Target, a DUF2004 domain-containing protein: MNISPFGKVDPENVKEYYDGNIKVGDENIEIDLNFESESISENLLVSVVNLIAQIKEFADIAWKAVSHDWDLDEESETARFYLQHHLEEFDEDEIIKLFGTTEIDKQTFIDALSLVRIGLYPEDEDMFAVFDIQFSQELTDYLMSVSLNQSGQVTGISFES

Starting minibinder: MSASSNLEMVPIPRPRTFALISPEGDYYVIVQKSGQKLKLRVYDGETDELLGTEVVEFKPGDYPPSEEEIKELASELLEEVRRR

Predicted starting complex, target first:
């Protein structure tokens, strides 16, 4: 089966890893496809194709998940911690380079983020699609990862490195 | 000597995935980080047979685990597999 942007994916003999690039809105985003098994069902590949066809909608859900997590304030699992981690680790010059300001509100936080990778793990129901969102890669290797199932439901958001 | 100190971490060219290899090469553990969980899979070093799995869930304050903590978890799984 030919799956843009990955090329030919043979369900009877899958590779562990495929990569490519996909357009999400106006941005060109790195995307990868991951398998644990040596063979998979054709239905699973159809699910991958269906998700790719909806990639902008899934990305929008991932961005809303970050925004929502921030709004939980003291109950934030990830977004507030991600910001606080960087504020504790960076000097003032790095903060200004990253945010353009030393006063960080929600809009400033969100504006400093970019979607940098989409990972597809079709054998994992809870992590079918993963959206890696981070501050500038020049300044940090830490990211927020939003996990979605194939139905577009958010199953988790985590701090990753 | 601690079993966790004997495991060697080997990078895998895939995001958030790596291997821990026993000193004799008789086992390896594939570790995948996933949304405040670790999935560990133990394989026979000669046959590549899957011998065991473990999923470890973390509280937000305990995630991500350190390399040493990951090695300890993998060593515990290896000991469990060896007793079977």
């Amino acid at each position: 089966m030919n799956i843009s942007p990955f090329g030919k994916v043979d369900p009877e003999n899958v590779k562990e890893y495929y990569d490519g690039n996909i357009k999400v809105g106006d941005e060109n985003i790195e995307i990868d496809l991951n398998f644990e098994s040596e063979s998979i069902s054709e239905n699973l590949l159809v699910s991958v194709v269906n998700l790719i066809a909806q990639i902008k909608e899934f990305a929008d859900i991932a961005w809303k998940a970050v925004s929502h997590d921030w709004d939980l304030d003291e109950e934030s699992e990830t977004a507030r911690f991600y910001l606080q981690h960087h504020l504790e680790e960076f000097d003032e010059d790095e903060i200004i380079k990253l945010f353009g300001t030393t006063e960080i509100d929600k809009q400033t936080f969100i504006d400093a983020l970019s979607l940098v990778r989409i990972g597809l793990y079709p054998e994992d129901e809870d992590m079918f699609a993963v959206f890696d969102i981070q501050f500038s890669q020049e300044l940090t290797d830490y990211l927020m990862s939003v996990s979605l199932n194939q139905s577009g439901q958010v199953t988790g958001i985590s701090f990753e490195s | 000597m601690s079993a966790s100190s004997n495991l060697e971490m080997v990078p895998i060219p895939r995001p958030r995935t790596f291997a821990l290899i026993s000193p004799e090469g008789d086992y390896y553990v594939i570790v995948q980080k996933s949304g405040q969980k670790l999935k560990l899979r133990v394989y026979d070093g000669e046959t590549d047979e899957l011998l065991g799995t473990e999923v470890v869930e973390f509280k937000p304050g305990d995630y991500p685990p350190s390399e040493e903590e990951i090695k300890e978890l993998a060593s515990e799984l290896l000991e469990e597999v060896r007793r079977r």

All structures and outcomes here were computed predictions, and none was measured at the bench.

## Variant 1

The Arg16Thr/Lys33Arg/Arg41Gln variant's predicted affinity for the target was lower than that of the starting design. The binder lost positive charges at loop position 16 and strand 4 position 41, while position 33 on strand 3 stayed basic. Neither design could be placed reliably on the target, so contacts offered no explanation.

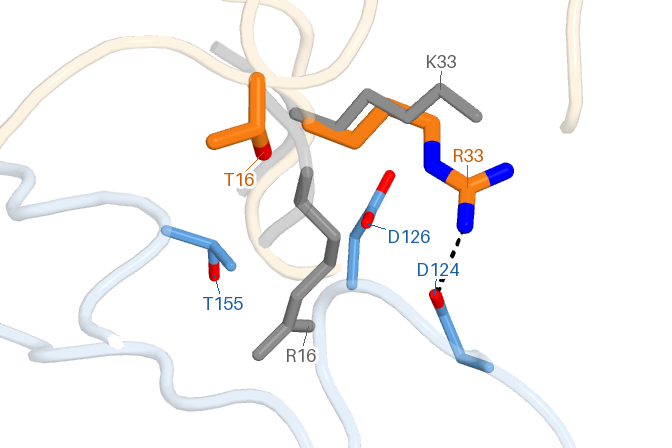
Arg16Thr and Lys33Arg near target Asp124, Asp126 and Thr155, with the old binder overlaid on the new pose, old side chains gray, new ones orange and target residues blue. These views use one predicted model apiece and draw its polar contacts as dashes; only those that persist from model to model count as bonds in the text.

## Variant 2

Binding was evaluated for Gln36Thr, which was predicted to hurt it relative to the current lead, still the starting design. A flexible amide in a binder loop became a shorter, branched alcohol. The binding mode remained unresolved.

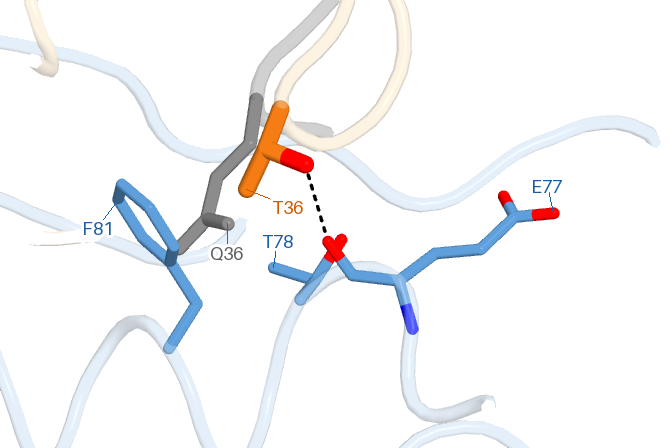
Gln36Thr near target Glu77, Thr78 and Phe81, with the old binder overlaid on the new pose.

## Variant 3

With Arg16Ser/Gly35Leu/Pro64Leu, the binder was expected to grip the target worse than the current lead. Its loops lost a charge, and leucines replaced a flexible glycine and a rigid proline. No dependable complex emerged, and no single mutation could be blamed.

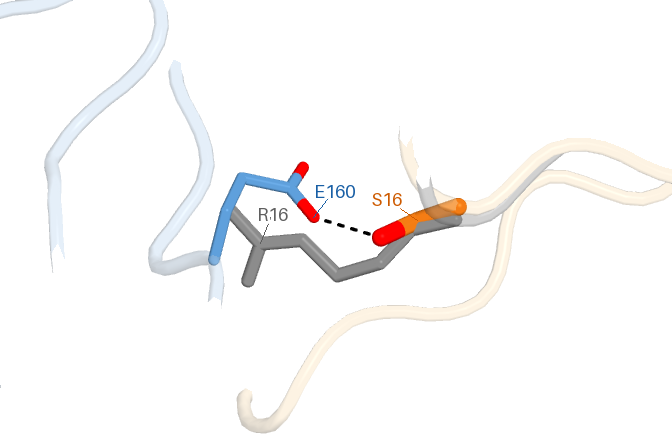
Arg16Ser near target Glu160, with the old binder overlaid on the new pose.

## Variant 4

Arg14Met/Ser34Lys was modeled next, and it appeared to impair binding relative to the current lead. It removed a positive charge from a binder loop and added one on strand 3. The placement was too uncertain to assign partners to either residue.

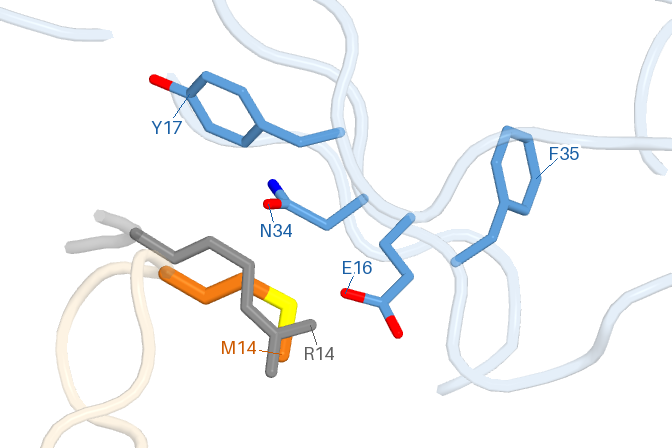
Arg14Met near target Glu16, Tyr17, Asn34 and Phe35.

## Variant 5

Given Pro64Glu, the model expected diminished binding compared with the current lead. An acid in this binder loop might have been repelled by the acidic target, or the loop might have needed proline's stiffness. No reliable structure was available to support either idea.

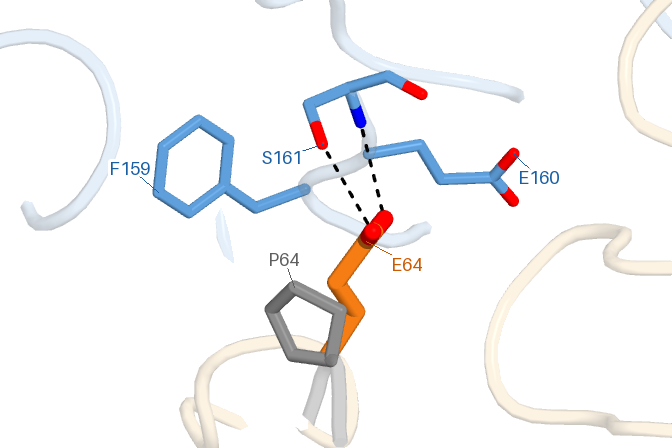
Pro64Glu near target Phe159, Glu160 and Ser161.

## Variant 6

With Pro15Met/Lys33Gln, computed affinity fell below that of the current lead. The binder gave up a loop proline and a charge on strand 3. Its position on the target stayed unclear, as did the cause of the decline.

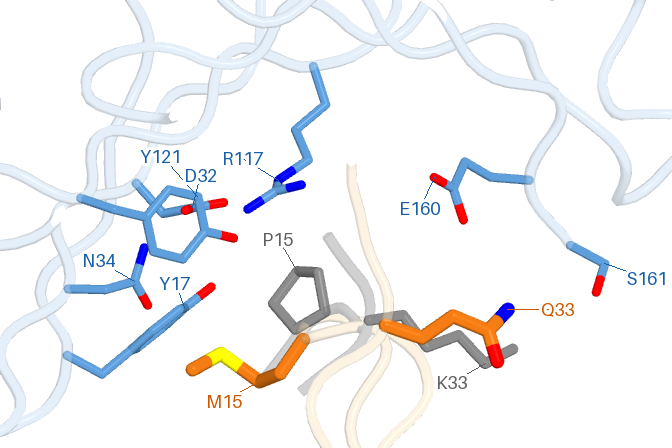
Pro15Met and Lys33Gln near target Tyr17, Arg117, Tyr121, Glu160 and Ser161.

## Variant 7

The Pro13Asp/Gly35Ala/Lys39Arg variant's predicted affinity seemed about the same as the current lead's. The binder's loops gained an acid and a methyl group, and strand 4 exchanged one base for another. No trustworthy contacts appeared, and the mutations were not kept.

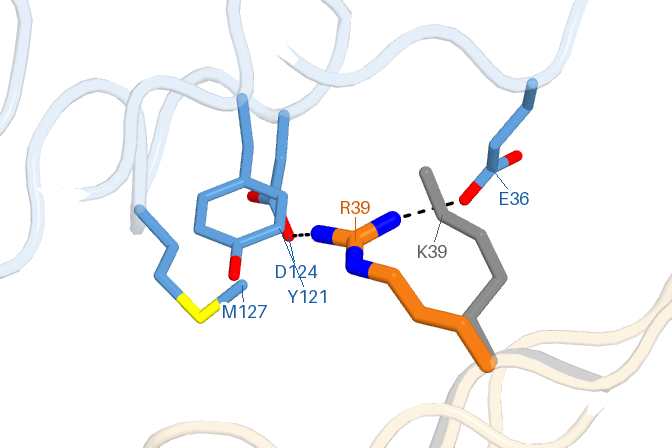
Lys39Arg near target Glu36, Tyr121, Asp124 and Met127, with the old binder overlaid on the new pose.

## Variant 8

Evaluation of Gln36Met/Pro64Ile predicted that the pair hurt binding relative to the current lead. Both put hydrophobic side chains into binder loops, again without a well-defined complex. Leucine, glutamate and isoleucine at position 64 had each accompanied a decline, suggesting a role for proline, though only glutamate was tested alone.

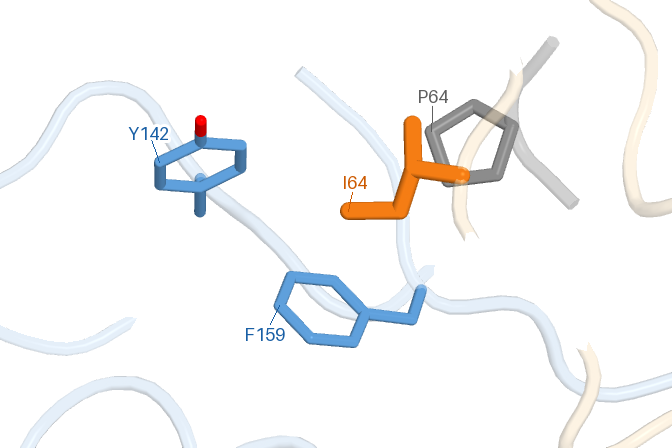
Pro64Ile near target Tyr142 and Phe159.

## Variant 9

With Tyr43Lys, the binder was predicted to grip the target better than the starting design, and this variant became the current lead. Tyr43, on binder strand 4, had no contacts that could be trusted. The complex now took a definite shape, in which Lys43 formed a salt bridge with target Glu16. This mutation was made alone, and a long, positive side chain reaching an acidic patch plausibly helped to orient the binder.

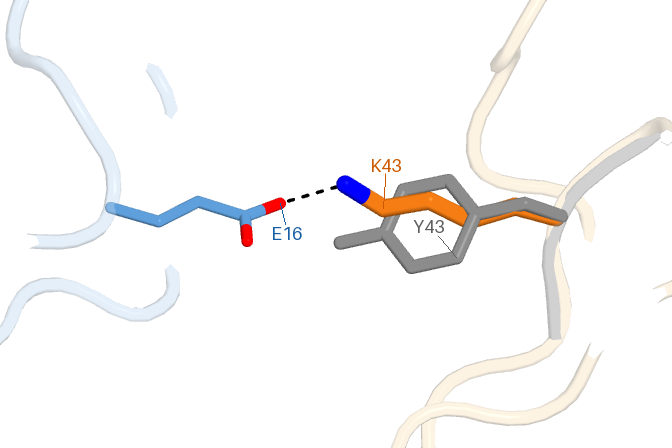
Tyr43Lys near target Glu16, with the old binder overlaid on the new pose.

## Variant 10

When Thr17Ser/Gly35Ala was modeled, it appeared to enhance binding greatly over the current lead, and both mutations were carried forward. Binder position 17, on strand 2, made no consistent target contact before or after. In the loop between strands 3 and 4, Ala35 kept glycine's backbone hydrogen bond to target Glu160 and added packing against target Met127.

Elsewhere, binder Arg16 stopped resting on target Glu160, gaining a salt bridge to target Asp32 and a hydrogen bond to target Tyr121. Binder Gln32 settled against that tyrosine, while binder Ser34 lost its packing with target Met127.

A methyl group meeting hydrophobic methionine was a plausible source of the gain, but neither mutation was isolated. Variant 7 had included Gly35Ala without improving, so any benefit probably depended on context, such as Lys43 or the accompanying mutations.

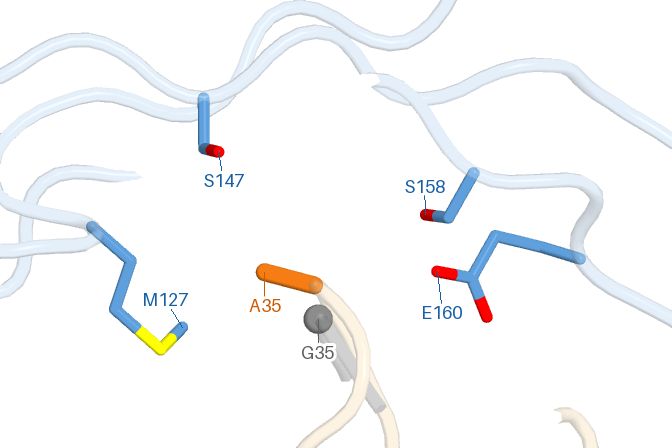
Gly35Ala near target Met127, Ser147, Ser158 and Glu160.

## Variant 11

Given Leu50Arg/Pro60Lys/Pro65Leu, the model expected improved binding over the current lead, and all three mutations were kept. None of these binder loop positions had previously held a steady target contact. Arg50 now formed a salt bridge with target Glu38 and a hydrogen bond to the backbone of target Glu36. Lys60 lay against target Glu77 and hydrogen-bonded to the backbone of target Ile157, while Leu65 only grazed target Ser161.

Binder Arg16 also moved. It lost its bonds to target Asp32 and Tyr121 but escaped the like charge of target Arg117. Its new target partners were Leu143 for packing, Glu160 for a salt bridge and the Ser161 backbone for a hydrogen bond. The added bases probably extended the interface across acidic loops, although the individual contributions could not be separated.

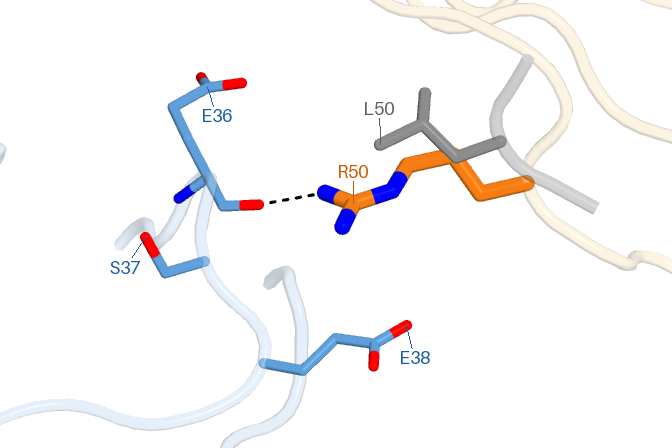
Leu50Arg near target Glu36, Ser37 and Glu38.

## Variant 12

With Pro15Phe/Gln32Leu/Lys37Thr, predicted affinity fell far below that of the current lead. In the lead, the binder's loop residue Pro15 nestled against target Tyr17 and Arg117. Gln32, on strand 3, hydrogen-bonded to target Asn34 and Tyr121 and leaned on the tyrosine. Lys37, on strand 4, formed a salt bridge with target Asp124 and lay along target Met127.

The variant no longer had a reliable placement. Phenylalanine might have been too bulky, leucine lacked the hydrogen-bonding amide, and threonine lacked lysine's charge and reach. Any of these could have contributed.

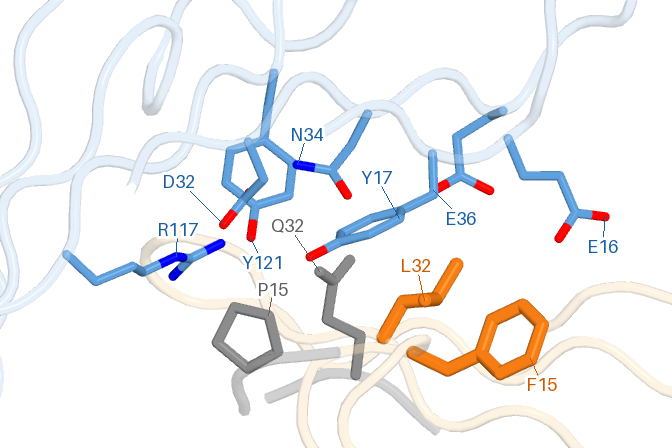
Pro15Phe and Gln32Leu, overlaid on the earlier design's pose, near target Tyr17, Asn34, Arg117 and Tyr121.

## Variant 13

The Ser34Thr/Tyr63Arg variant's computed affinity was much lower than the current lead's. Binder Ser34, on strand 3, had both packed against and hydrogen-bonded to target Tyr121, and the binder's loop residue Tyr63 had done the same with target Glu160. After the mutations, the complex became too uncertain to read. Threonine's extra methyl might have crowded its site, or arginine might have failed to replace the aromatic ring. Adding positive charge near a target acid was evidently no guarantee of improvement.

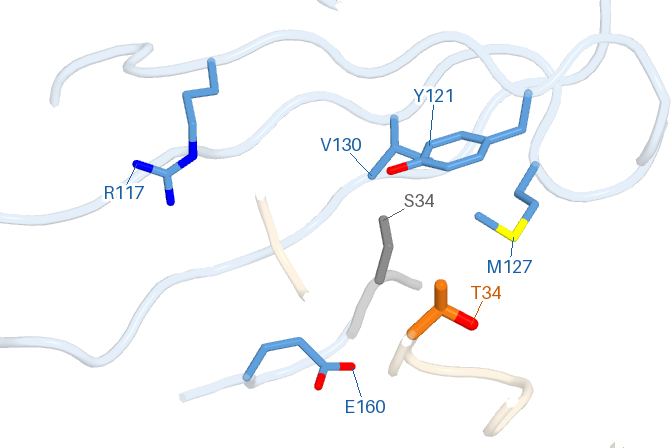
Ser34Thr near target Arg117, Tyr121, Met127, Val130 and Glu160.

## Variant 14

Binding was evaluated for Lys33Trp/Leu65Gln, which was predicted to hurt it severely relative to the current lead. On binder strand 3, Trp33 retained lysine's hydrogen bond to the backbone of target Ser161. The loop residue Gln65 brushed Ser161, as leucine had, and also skimmed target Tyr142 and Phe159.

The losses lay next to position 33: binder Gln32 and Ser34 both lost their hydrogen bonds to target Tyr121, and Gln32 lost its packing there too. A bulky, uncharged tryptophan might have shifted the strand, though an effect of Gln65 could not be excluded.

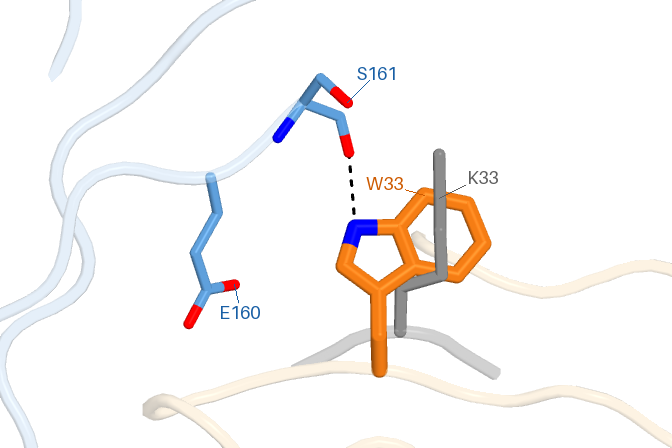
Lys33Trp near target Glu160 and Ser161.

## Variant 15

With Lys39His, the binder was expected to grip the target about as well as the current lead, which stayed unchanged. Lys39, on binder strand 4, had formed salt bridges with target Glu36 and Asp124 and rested against target Tyr121 and Met127. The shorter, largely neutral histidine made only a hydrogen bond to Glu36 and the packing against Tyr121.

Binder Arg16, Ser34 and Ala35 gained packing with target Glu160, Met127 and Val130, respectively, while Ser34 lost its hydrogen bond to target Tyr121 and Ala35 its backbone bond to target Glu160. The new packing might have offset the lost polar contacts.

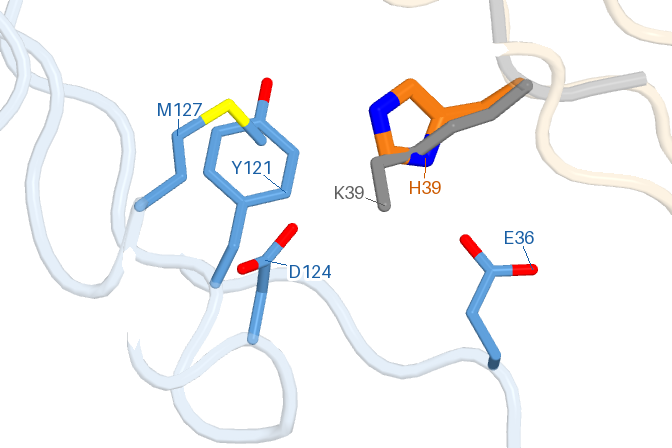
Lys39His near target Glu36, Tyr121, Asp124 and Met127.

## Final design

The best design was variant 11, with far better predicted binding than the start. It carried Thr17Ser/Gly35Ala/Tyr43Lys/Leu50Arg/Pro60Lys/Pro65Leu.

Final sequence: MSASSNLEMVPIPRPRSFALISPEGDYYVIVQKSAQKLKLRVKDGETDERLGTEVVEFKKGDYPLSEEEIKELASELLEEVRRR

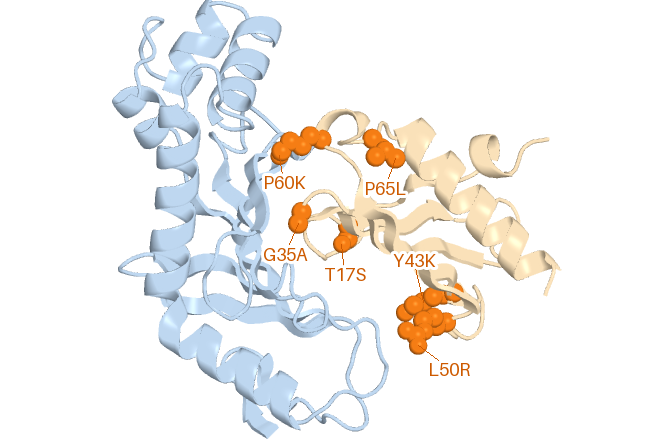
The final complex, with the target pale blue, the binder pale orange and side chains that differ from the start as orange spheres.

## What the predictions favored

The predictions favored long, basic binder side chains facing the target's acidic residues. Binder Arg14 and Lys43 paired with target Glu16, Arg41 with target Glu36, Arg50 with target Glu38, Lys37 with target Asp124, and Arg16 with target Glu160, while Lys60 lay beside target Glu77. Only Lys43 showed its benefit in isolation, and position 39 accepted either lysine or histidine.

Around target Tyr121, the favored binder residues were the hydrogen-bonding Gln32 and Ser34, followed by a small alanine at 35 against target Met127. The backbone of binder Ala35 and Gln36 bonded to target Glu160, which also met binder Tyr63. Binder Pro15 supplied packing against target Tyr17 and Arg117, and binder Pro64 against target Phe159 and Ser161.

The predictions disfavored glutamate at binder position 64 and threonine at 36, both tested on the starting design. Combined mutations gave less specific warnings against bulky aromatics at 15 or 33, removing the arginines at 14 or 16, and replacing Gln32, Ser34, Lys37 or Tyr63.